# Substitutions in a minibinder against a HicB family antitoxin

The target is a type II toxin-antitoxin system HicB family antitoxin from Cytophagales.

Target sequence: MRPTLKASGNIQSGGNQANFENIPIFVLQEGNAIIYYSPVFDLSGYGNTENEARESLKVAIEEFFRYTMNKKTLEAELSRLGWTKLKRKKKFVQLAMTDMIKNHAYLSEIINEYDFRKQTMPVAIPA

Starting binder sequence: SEEEREALREILREAGLSEEEIEELLSRASEVYGLPVPAVSKDVLLKLLDAGVVVGVVKREDFRIVILDPKGEISEEVFEIIKEAVRRR

Predicted structure:
Amino acid sequence: MRPTLKASGNIQSGGNQANFENIPIFVLQEGNAIIYYSPVFDLSGYGNTENEARESLKVAIEEFFRYTMNKKTLEAELSRLGWTKLKRKKKFVQLAMTDMIKNHAYLSEIINEYDFRKQTMPVAIPA
Amino acid sequence: SEEEREALREILREAGLSEEEIEELLSRASEVYGLPVPAVSKDVLLKLLDAGVVVGVVKREDFRIVILDPKGEISEEVFEIIKEAVRRR
Repeated sequence: MRPTLKASGNIQSGGNQANFENIPIFVLQEGNAIIYYSPVFDLSGYGNTENEARESLKVAIEEFFRYTMNKKTLEAELSRLGWTKLKRKKKFVQLAMTDMIKNHAYLSEIINEYDFRKQTMPVAIPA
Repeated sequence: SEEEREALREILREAGLSEEEIEELLSRASEVYGLPVPAVSKDVLLKLLDAGVVVGVVKREDFRIVILDPKGEISEEVFEIIKEAVRRR
């Protein structure tokens, strides 16, 4: 069975907890550095090993959520990044790649210029 | 395997490729960890990414080689093996 789900997630506990799934990750190399990039957050992680780069990206994502949660701007920032809230399910979903590439110059650069692998990962932000 | 090929056909149809395009792409298929697909347009690549079947892309001078896997993910070690095999073709 193939994975076909777009990136999605929920915000809970009065805006202090988040769980997101199927977050797209592009893995590429620039010089000696490994880069993990997630277009749905427009954030990158860097490292000399794959584990370092993955953890770097996870930290960047966690900092994004903590900062925007503290400022009470998380939903506005997700909207700016292209996330849509499905009112009935209280769930956020992302645009298709064909739409995301128009708003993310680095994604366009990666697709046009780099060798890359493609992965997904979950993101969990505990309250 | 033949099950993986049929799954890829269905995924490629859902991504918007014609039967002729699908057969041409599959004619060069690797059975182990995906299909190298030369000369894929940017629009088709984006549809394949949305379908969750792209595990890697190797850029060549004039075209892209897109590596497809219905499981949707490969390790760094396997990717390097596939990338080397693709460069020898």

All structures and binding outcomes here are computed predictions, not measurements.

## Gly52Leu/Val55Trp/Arg64His/Phe79Asp

In the starting binder, the initial baseline, Val55 pairs its backbone with target Lys118, Arg64 hydrogen-bonds to target Ile111 and Asn112, and Phe79 rests against target Phe116 and Arg117. Gly52 has no steady contact.

The substitutions are predicted to make binding much looser, and no reliable pose emerges. Histidine may lack arginine's reach, and aspartate cannot supply an aromatic face, but their effects are not separable.

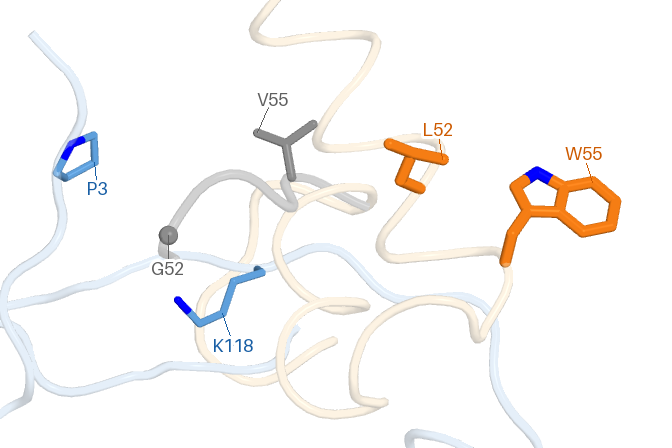
Val55Trp and Gly52Leu are overlaid on the baseline pose near target Pro3 and Lys118, with old side chains gray, new ones orange and target residues blue. Here and below, any dashes link polar atoms that lie close in one sampled model; the text goes by what most predictions agree on, which may be fewer bonds.

## Gly56Leu/Asp69Met/Val86Leu

Binder strand residue Gly56 grazes target Phe116 and Arg117, while Asp69 and Val86 make no lasting contact.

The variant is expected to be very detrimental to binding, and its placement is uncertain. Gly56 lies between two residues that pair with the target's backbone, where an added side chain could cause crowding.

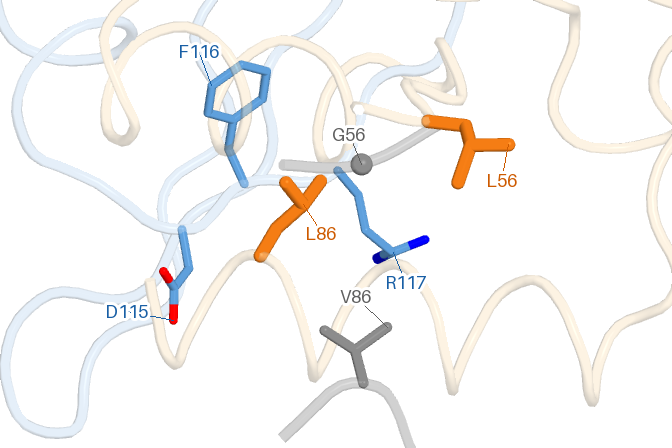
Gly56Leu and Val86Leu are overlaid on the baseline pose beside target Asp115, Phe116 and Arg117.

## Asp50Tyr/Val54Glu/Phe79Leu

Asp50, in the binder's third helix, lies against target Ala96 and Met97 and hydrogen-bonds to the Met97 backbone. Val54 brushes target Lys118, and Phe79 covers target Phe116 and Arg117.

The predicted outcome is a large loss, with no dependable complex. A short carboxylate suits an exposed backbone amide near the start of a helix, a role tyrosine would probably fill poorly.

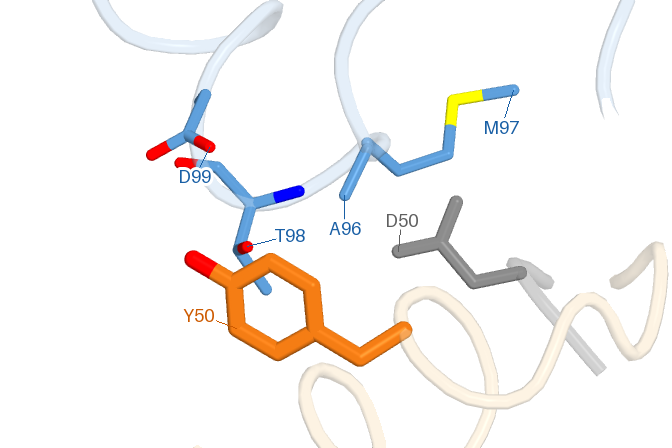
Asp50Tyr is overlaid on the baseline pose near target Ala96, Met97 and Thr98.

## Leu46Ser/Leu49Met/Ser75Tyr/Phe79Trp

Binder Leu46 meets target Met97, Thr98 and Ile101, and Leu49 meets target Phe26 and Lys118. Ser75 skims target Arg117, which Phe79 contacts along with Phe116.

As modelled, these changes render the binder far less potent, and its position is unresolved. Serine gives up nonpolar surface facing a largely hydrophobic patch, while the larger aromatics may fit poorly.

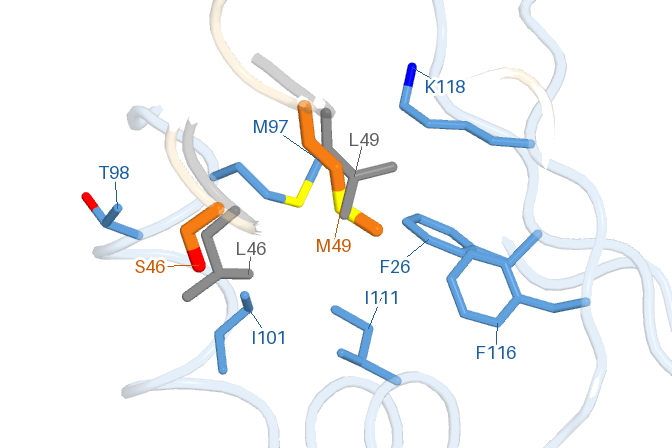
Leu49Met and Leu46Ser appear with target Phe26, Met97, Ile101 and Lys118.

## Ile11Trp/Lys59Tyr/Glu76Tyr

Binder Ile11 touches target Arg2. Lys59 lies along target Asn112 and Glu113, its backbone bonded to Asp115. Glu76 sits against the like-charged target Glu50.

The variant is predicted to bind much more loosely and has no trustworthy pose. Any relief of charge repulsion is perhaps outweighed by placing bulky rings against polar surfaces.

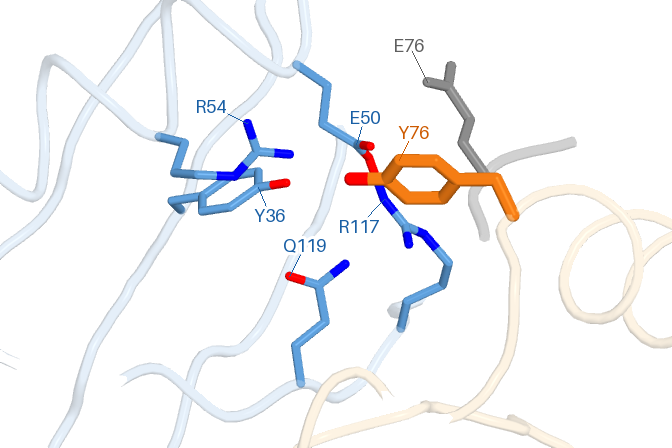
Glu76Tyr is overlaid on the baseline pose near target Glu50, Arg54 and Arg117.

## Lys42Met/Asp50Asn/Val55Asp/Glu76Asn

Binder Lys42 lightly touches target Ile101, Ser108 and Asn112. Asp50 and Val55 bond to the backbones of target Met97 and Lys118, respectively, and Glu76 neighbors target Glu50.

The combination is expected to be strongly detrimental to binding, leaving the arrangement undefined. Asparagine is a weaker hydrogen-bond acceptor than aspartate, and aspartate favors strands less than valine, so both backbone links may suffer.

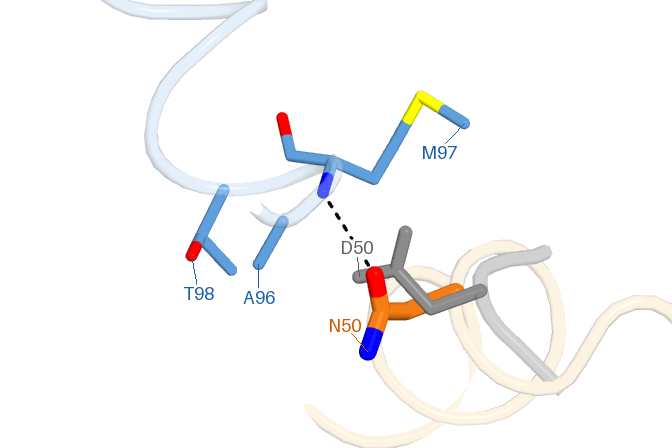
Asp50Asn appears beside target Ala96, Met97 and Thr98.

## Gly52His/Glu76Lys/Phe79Leu

Binder Gly52 occupies a loop without steady target contact. In the fourth helix, Glu76 faces target Glu50, and Phe79 faces target Phe116 and Arg117.

The computed result is a large loss of engagement, without a credible pose. Lysine could complement target Glu50 but also brings positive charge toward target Arg117. Losing the aromatic ring or the loop's flexibility could matter too.

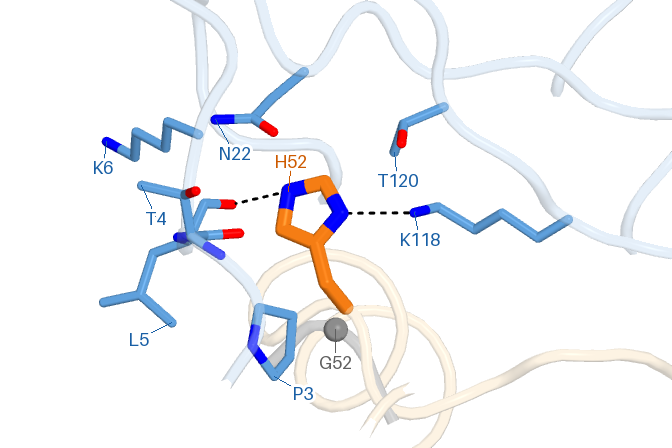
Gly52His appears near target Pro3, Leu5, Asn22 and Lys118.

## Lys42Asn/Lys59Val/Glu73Trp

Binder Lys42 only skirts the target helix bearing Ser108 and Asn112. Lys59 contacts target Asn112, Glu113 and Asp115, and Glu73 leans on target Gln119.

The variant is predicted to be far less potent, with no well-defined binding geometry. Removing both lysines plausibly costs reach and positive charge near the target's acidic Glu113 and Asp115.

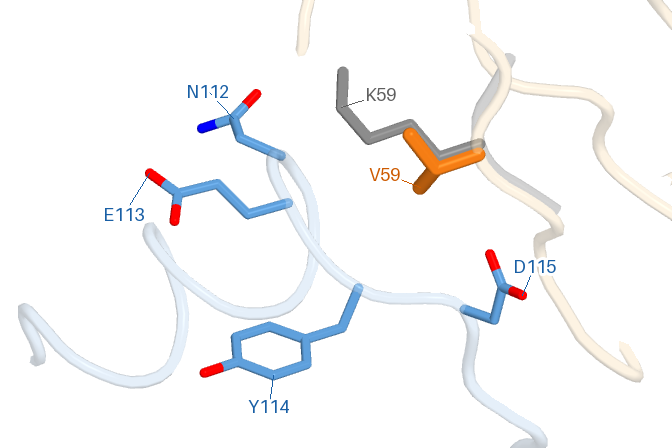
Lys59Val appears alongside target Asn112, Glu113, Tyr114 and Asp115.

## Asp50Ile/Gly56Tyr/Glu73Asn

Binder Asp50 bonds to the target Met97 backbone, Gly56 passes close to target Phe116 and Arg117, and Glu73 contacts target Gln119.

These substitutions are expected to loosen binding greatly, and no convincing complex forms in the model. Isoleucine's side chain cannot hydrogen-bond, and tyrosine may obstruct the strand pairing.

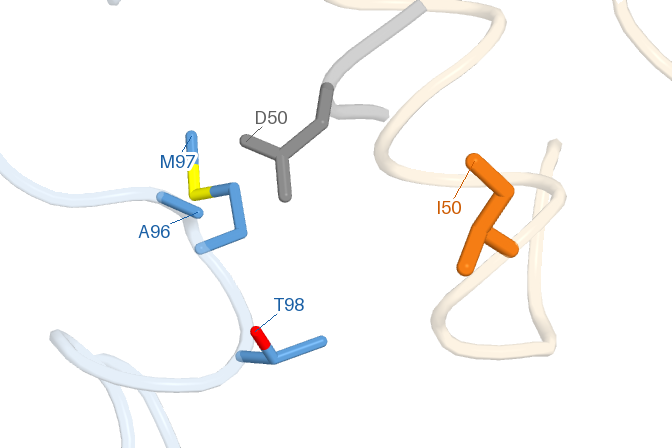
Asp50Ile is overlaid on the baseline pose beside target Ala96, Met97 and Thr98.

## Glu14Gln/Glu76Leu/Phe79Ser

Binder Glu14 forms a salt bridge with target Arg2, Glu76 adjoins target Glu50, and Phe79 lies on target Phe116 and Arg117.

The set is computed to be detrimental to binding, though less severely than the preceding variants. Its pose is also uncertain. Glutamine forfeits the ion pair and serine most of the packing surface, and either could contribute.

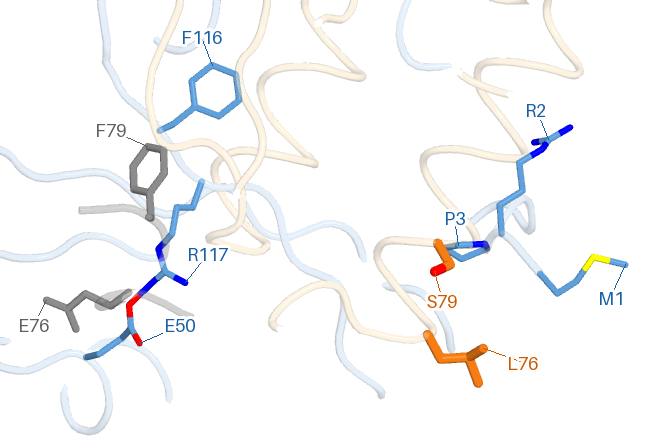
Glu76Leu and Phe79Ser are overlaid on the baseline pose near target Glu50, Phe116 and Arg117.

## Leu25Ile/Phe63His/Lys71Gln/Ile74Val

Binder Leu25 and Phe63 have no steady target contact. Lys71 brushes target Pro3, and the Ile74 backbone hydrogen-bonds to target Arg117.

The predicted outcome is an improvement, and all four substitutions enter the baseline. Val74 only grazes target Arg117, and the other three make no persistent contact. Binder Lys42 and Arg64 now nestle against target Asn112, with Arg64 trading its hydrogen bond there for one to the target Tyr114 backbone. Lys59 leaves target Glu113. The benefit may be indirect, since the new side chains' contacts do not explain it.

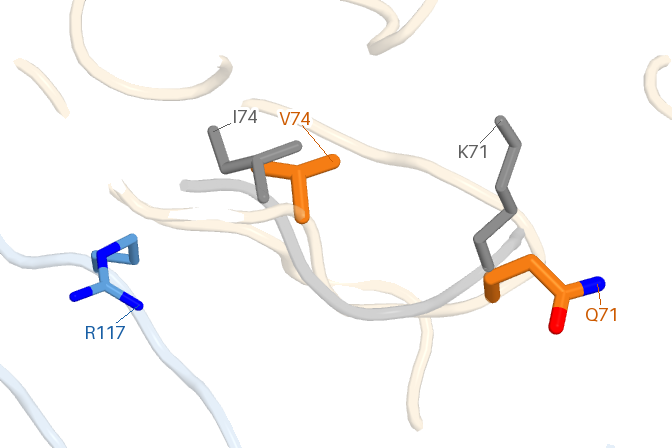
Ile74Val and Lys71Gln appear with target Arg117.

## Ser41Asp/Val54Glu/Gly56Leu

Binder Ser41 has no regular contact. The Val54 backbone now bonds to target Lys118, and Gly56 lightly touches target Phe116 through Lys118.

As modelled, the changes leave the binder much less potent than the new baseline, with no reliable pose. Crowding at position 56 is again plausible, though not isolated.

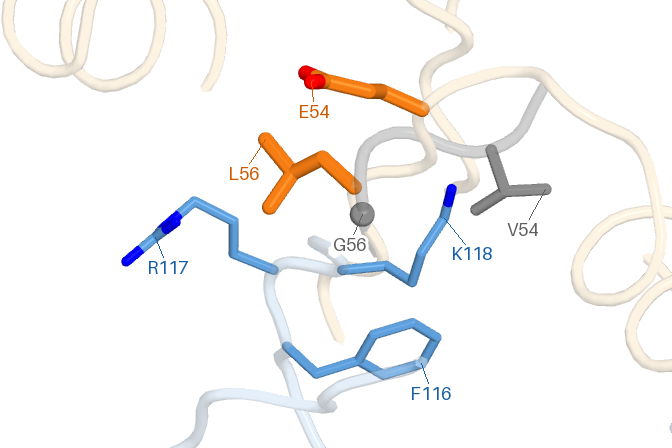
Val54Glu and Gly56Leu are overlaid on the baseline pose beside target Phe116, Arg117 and Lys118.

## Lys42Tyr/Val57Ala/Ser75Asp

Binder Lys42 hydrogen-bonds to target Ser108 and contacts Asn112. Val57 meets target Phe116 through both packing and backbone pairing, and Ser75 skims target Arg117.

The variant is predicted to bind more tightly and becomes the baseline. Tyr42 lies against target Ile111 and Asn112, Ala57 retains both interactions with Phe116, and Asp75 has no steady contact. Binder Val58 gains contact with target Asp115, Lys59 returns to target Glu113, and Glu76 forms a salt bridge with target Arg54. Binder Arg64 releases target Tyr114, and Glu73 releases target Gln119 and Thr120. The ring's broad surface and the added ion pair may help, but no substitution can be credited alone.

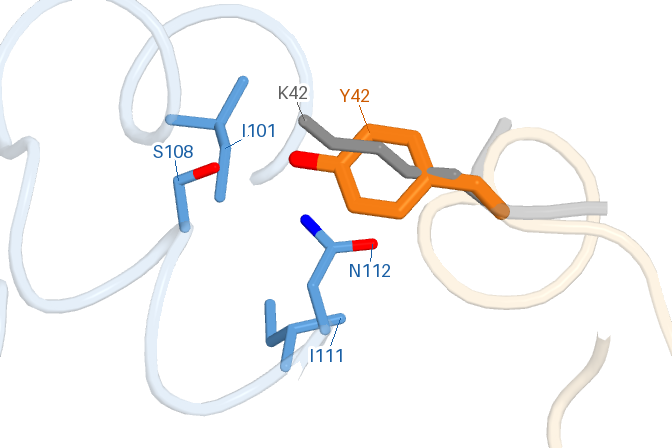
Lys42Tyr appears with target Ile101, Ser108, Ile111 and Asn112.

## Leu46Ile/Val54Glu/Ala57Val

Binder Leu46 now only brushes the target patch around Met97. Val54 grazes target Phe116 and Lys118, and Ala57 pairs with Phe116.

The combination is expected to be about neutral for binding and is not retained. Ile46 contacts target Met97, Glu54 reaches target Gln119, and Val57 preserves the pairing. Binder Leu49 gains contacts with target Phe116 and Lys118, while Tyr42 and Ile11 lose their packing, so the changes may offset one another. Glu54, present in two earlier losses, appears tolerable here.

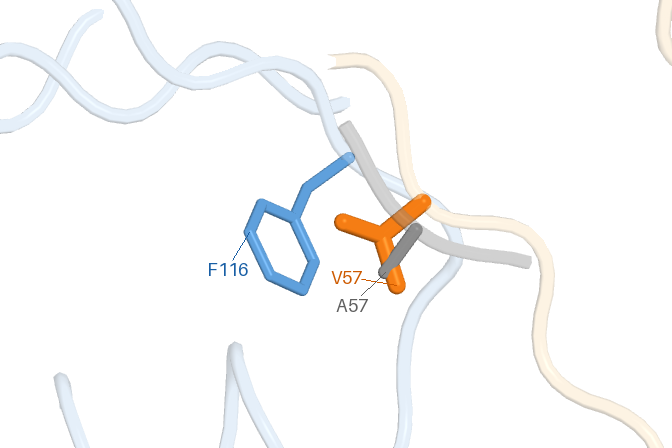
Ala57Val appears beside target Phe116.

## Ala51Gln/Val58His/Lys59His/Glu76Lys

Binder Ala51 has no steady contact, Val58 touches target Asp115, and Lys59 contacts target Glu113 and Asp115. Glu76, although close to target Glu50, forms salt bridges with target Arg54 and Arg117.

The modelled outcome is a large loss. Gln51 remains uninvolved, His58 hydrogen-bonds to target Asp115, His59 bonds to the target backbone at Ile111, Asn112 and Tyr114, and Lys76 pairs with target Glu50. However, position 76 loses its arginine bridges, the bridges from binder Glu80 to target Arg117 and binder Arg87 to target Asp115 disappear, and Ile11 leaves target Arg2. The new bonds probably cannot repay the disruption of this charge network.

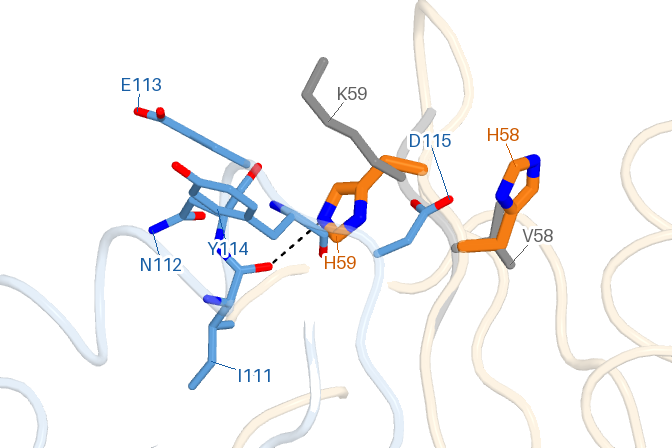
Lys59His and Val58His appear along target Ile111 through Asp115.

## Tyr42His/Asp50Asn/Val55Pro

Binder Tyr42 rests on target Ile111 and Asn112, Asp50 bonds to the target Met97 backbone, and Val55 pairs with target Lys118.

The variant is computed to be far less potent, and its placement is unresolved. Proline lacks the amide hydrogen used in strand pairing, while the smaller ring and neutralized aspartate may weaken the other contacts.

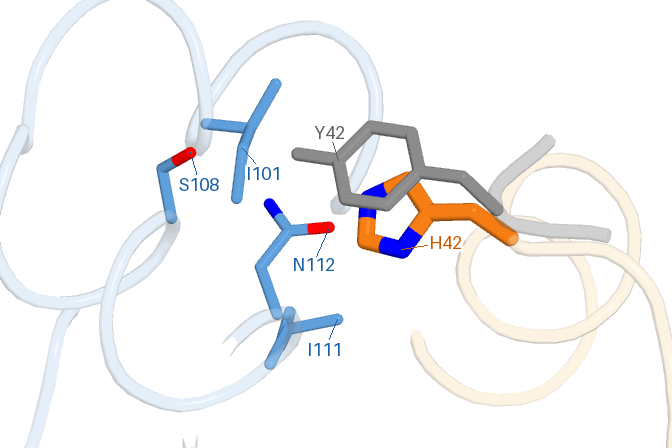
Tyr42His is overlaid on the baseline pose near target Ser108, Ile111 and Asn112.

## Ala57Val/Glu61Lys/Asp75Ser

Binder Ala57 pairs with and packs against target Phe116. The loop residues Glu61 and Asp75 have no steady contact.

The substitutions are predicted to make binding much looser. Val57 keeps its interactions, Lys61 and Ser75 remain uninvolved, and binder Val58 loses contact with target Asp115. These contacts hardly explain so large a loss. Since Val57 also occurs in a neutral variant, the shift toward positive charge is a possible cause.

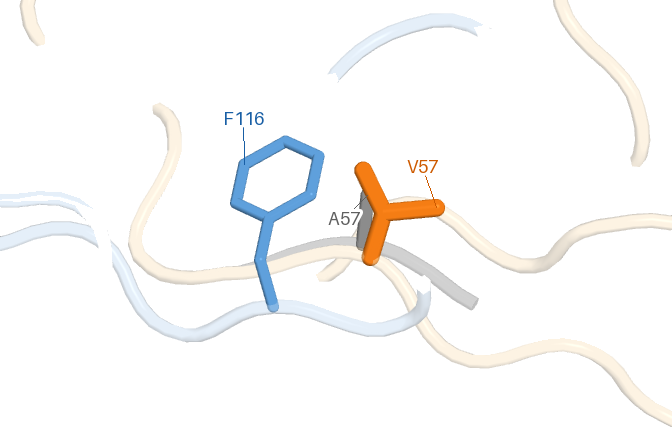
Ala57Val is shown against target Phe116.

## What the target asks of a binder

The best design carries Leu25Ile/Lys42Tyr/Val57Ala/Phe63His/Lys71Gln/Ile74Val/Ser75Asp. It is predicted to bind far better than the start, with a confidently modelled interface.

Final binder sequence: SEEEREALREILREAGLSEEEIEEILSRASEVYGLPVPAVSYDVLLKLLDAGVVVGAVKREDHRIVILDPQGEVDEEVFEIIKEAVRRR

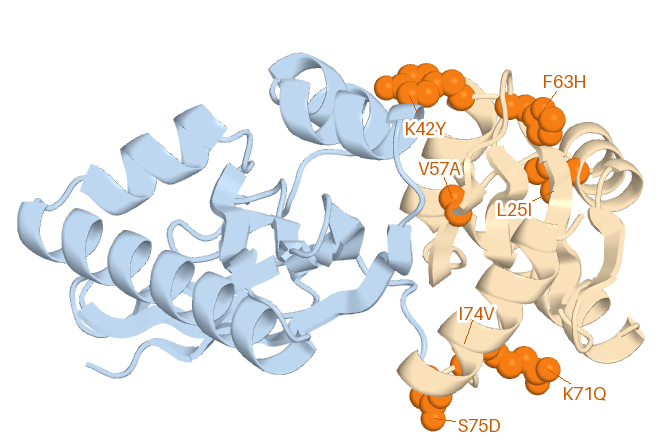
The final complex shows the target in pale blue and the binder in pale orange, with side chains that differ from the start as orange spheres.

The predictions favor a binder strand paired with the target's backbone, Val55 to Lys118 and a small nonpolar residue at 57 to Phe116, with glycine between them. Beside it, they favor aromatic Tyr42 and aliphatic Leu45 and Leu49 over the target surface formed by Phe26, Met97 and Ile111. Binder Asp50 supplies a short acceptor for the target Met97 backbone, and Ile11 adds packing against target Arg2.

Long, basic side chains suit binder positions 59 and 64, near target Ile111 through Asp115. On the binder's fourth helix, the models favor acidic Glu76 and Glu80 toward target Arg117, with Glu76 also reaching Arg54, aromatic Phe79 against Arg117, and Arg87 opposite target Asp115.

The predictions disfavor bulk at binder position 56, replacement of Val55, Asp50, Lys59 or Phe79, and removal of the acid at 76 despite nearby target Glu50. Every variant changes several residues, so these preferences are inferences from combinations.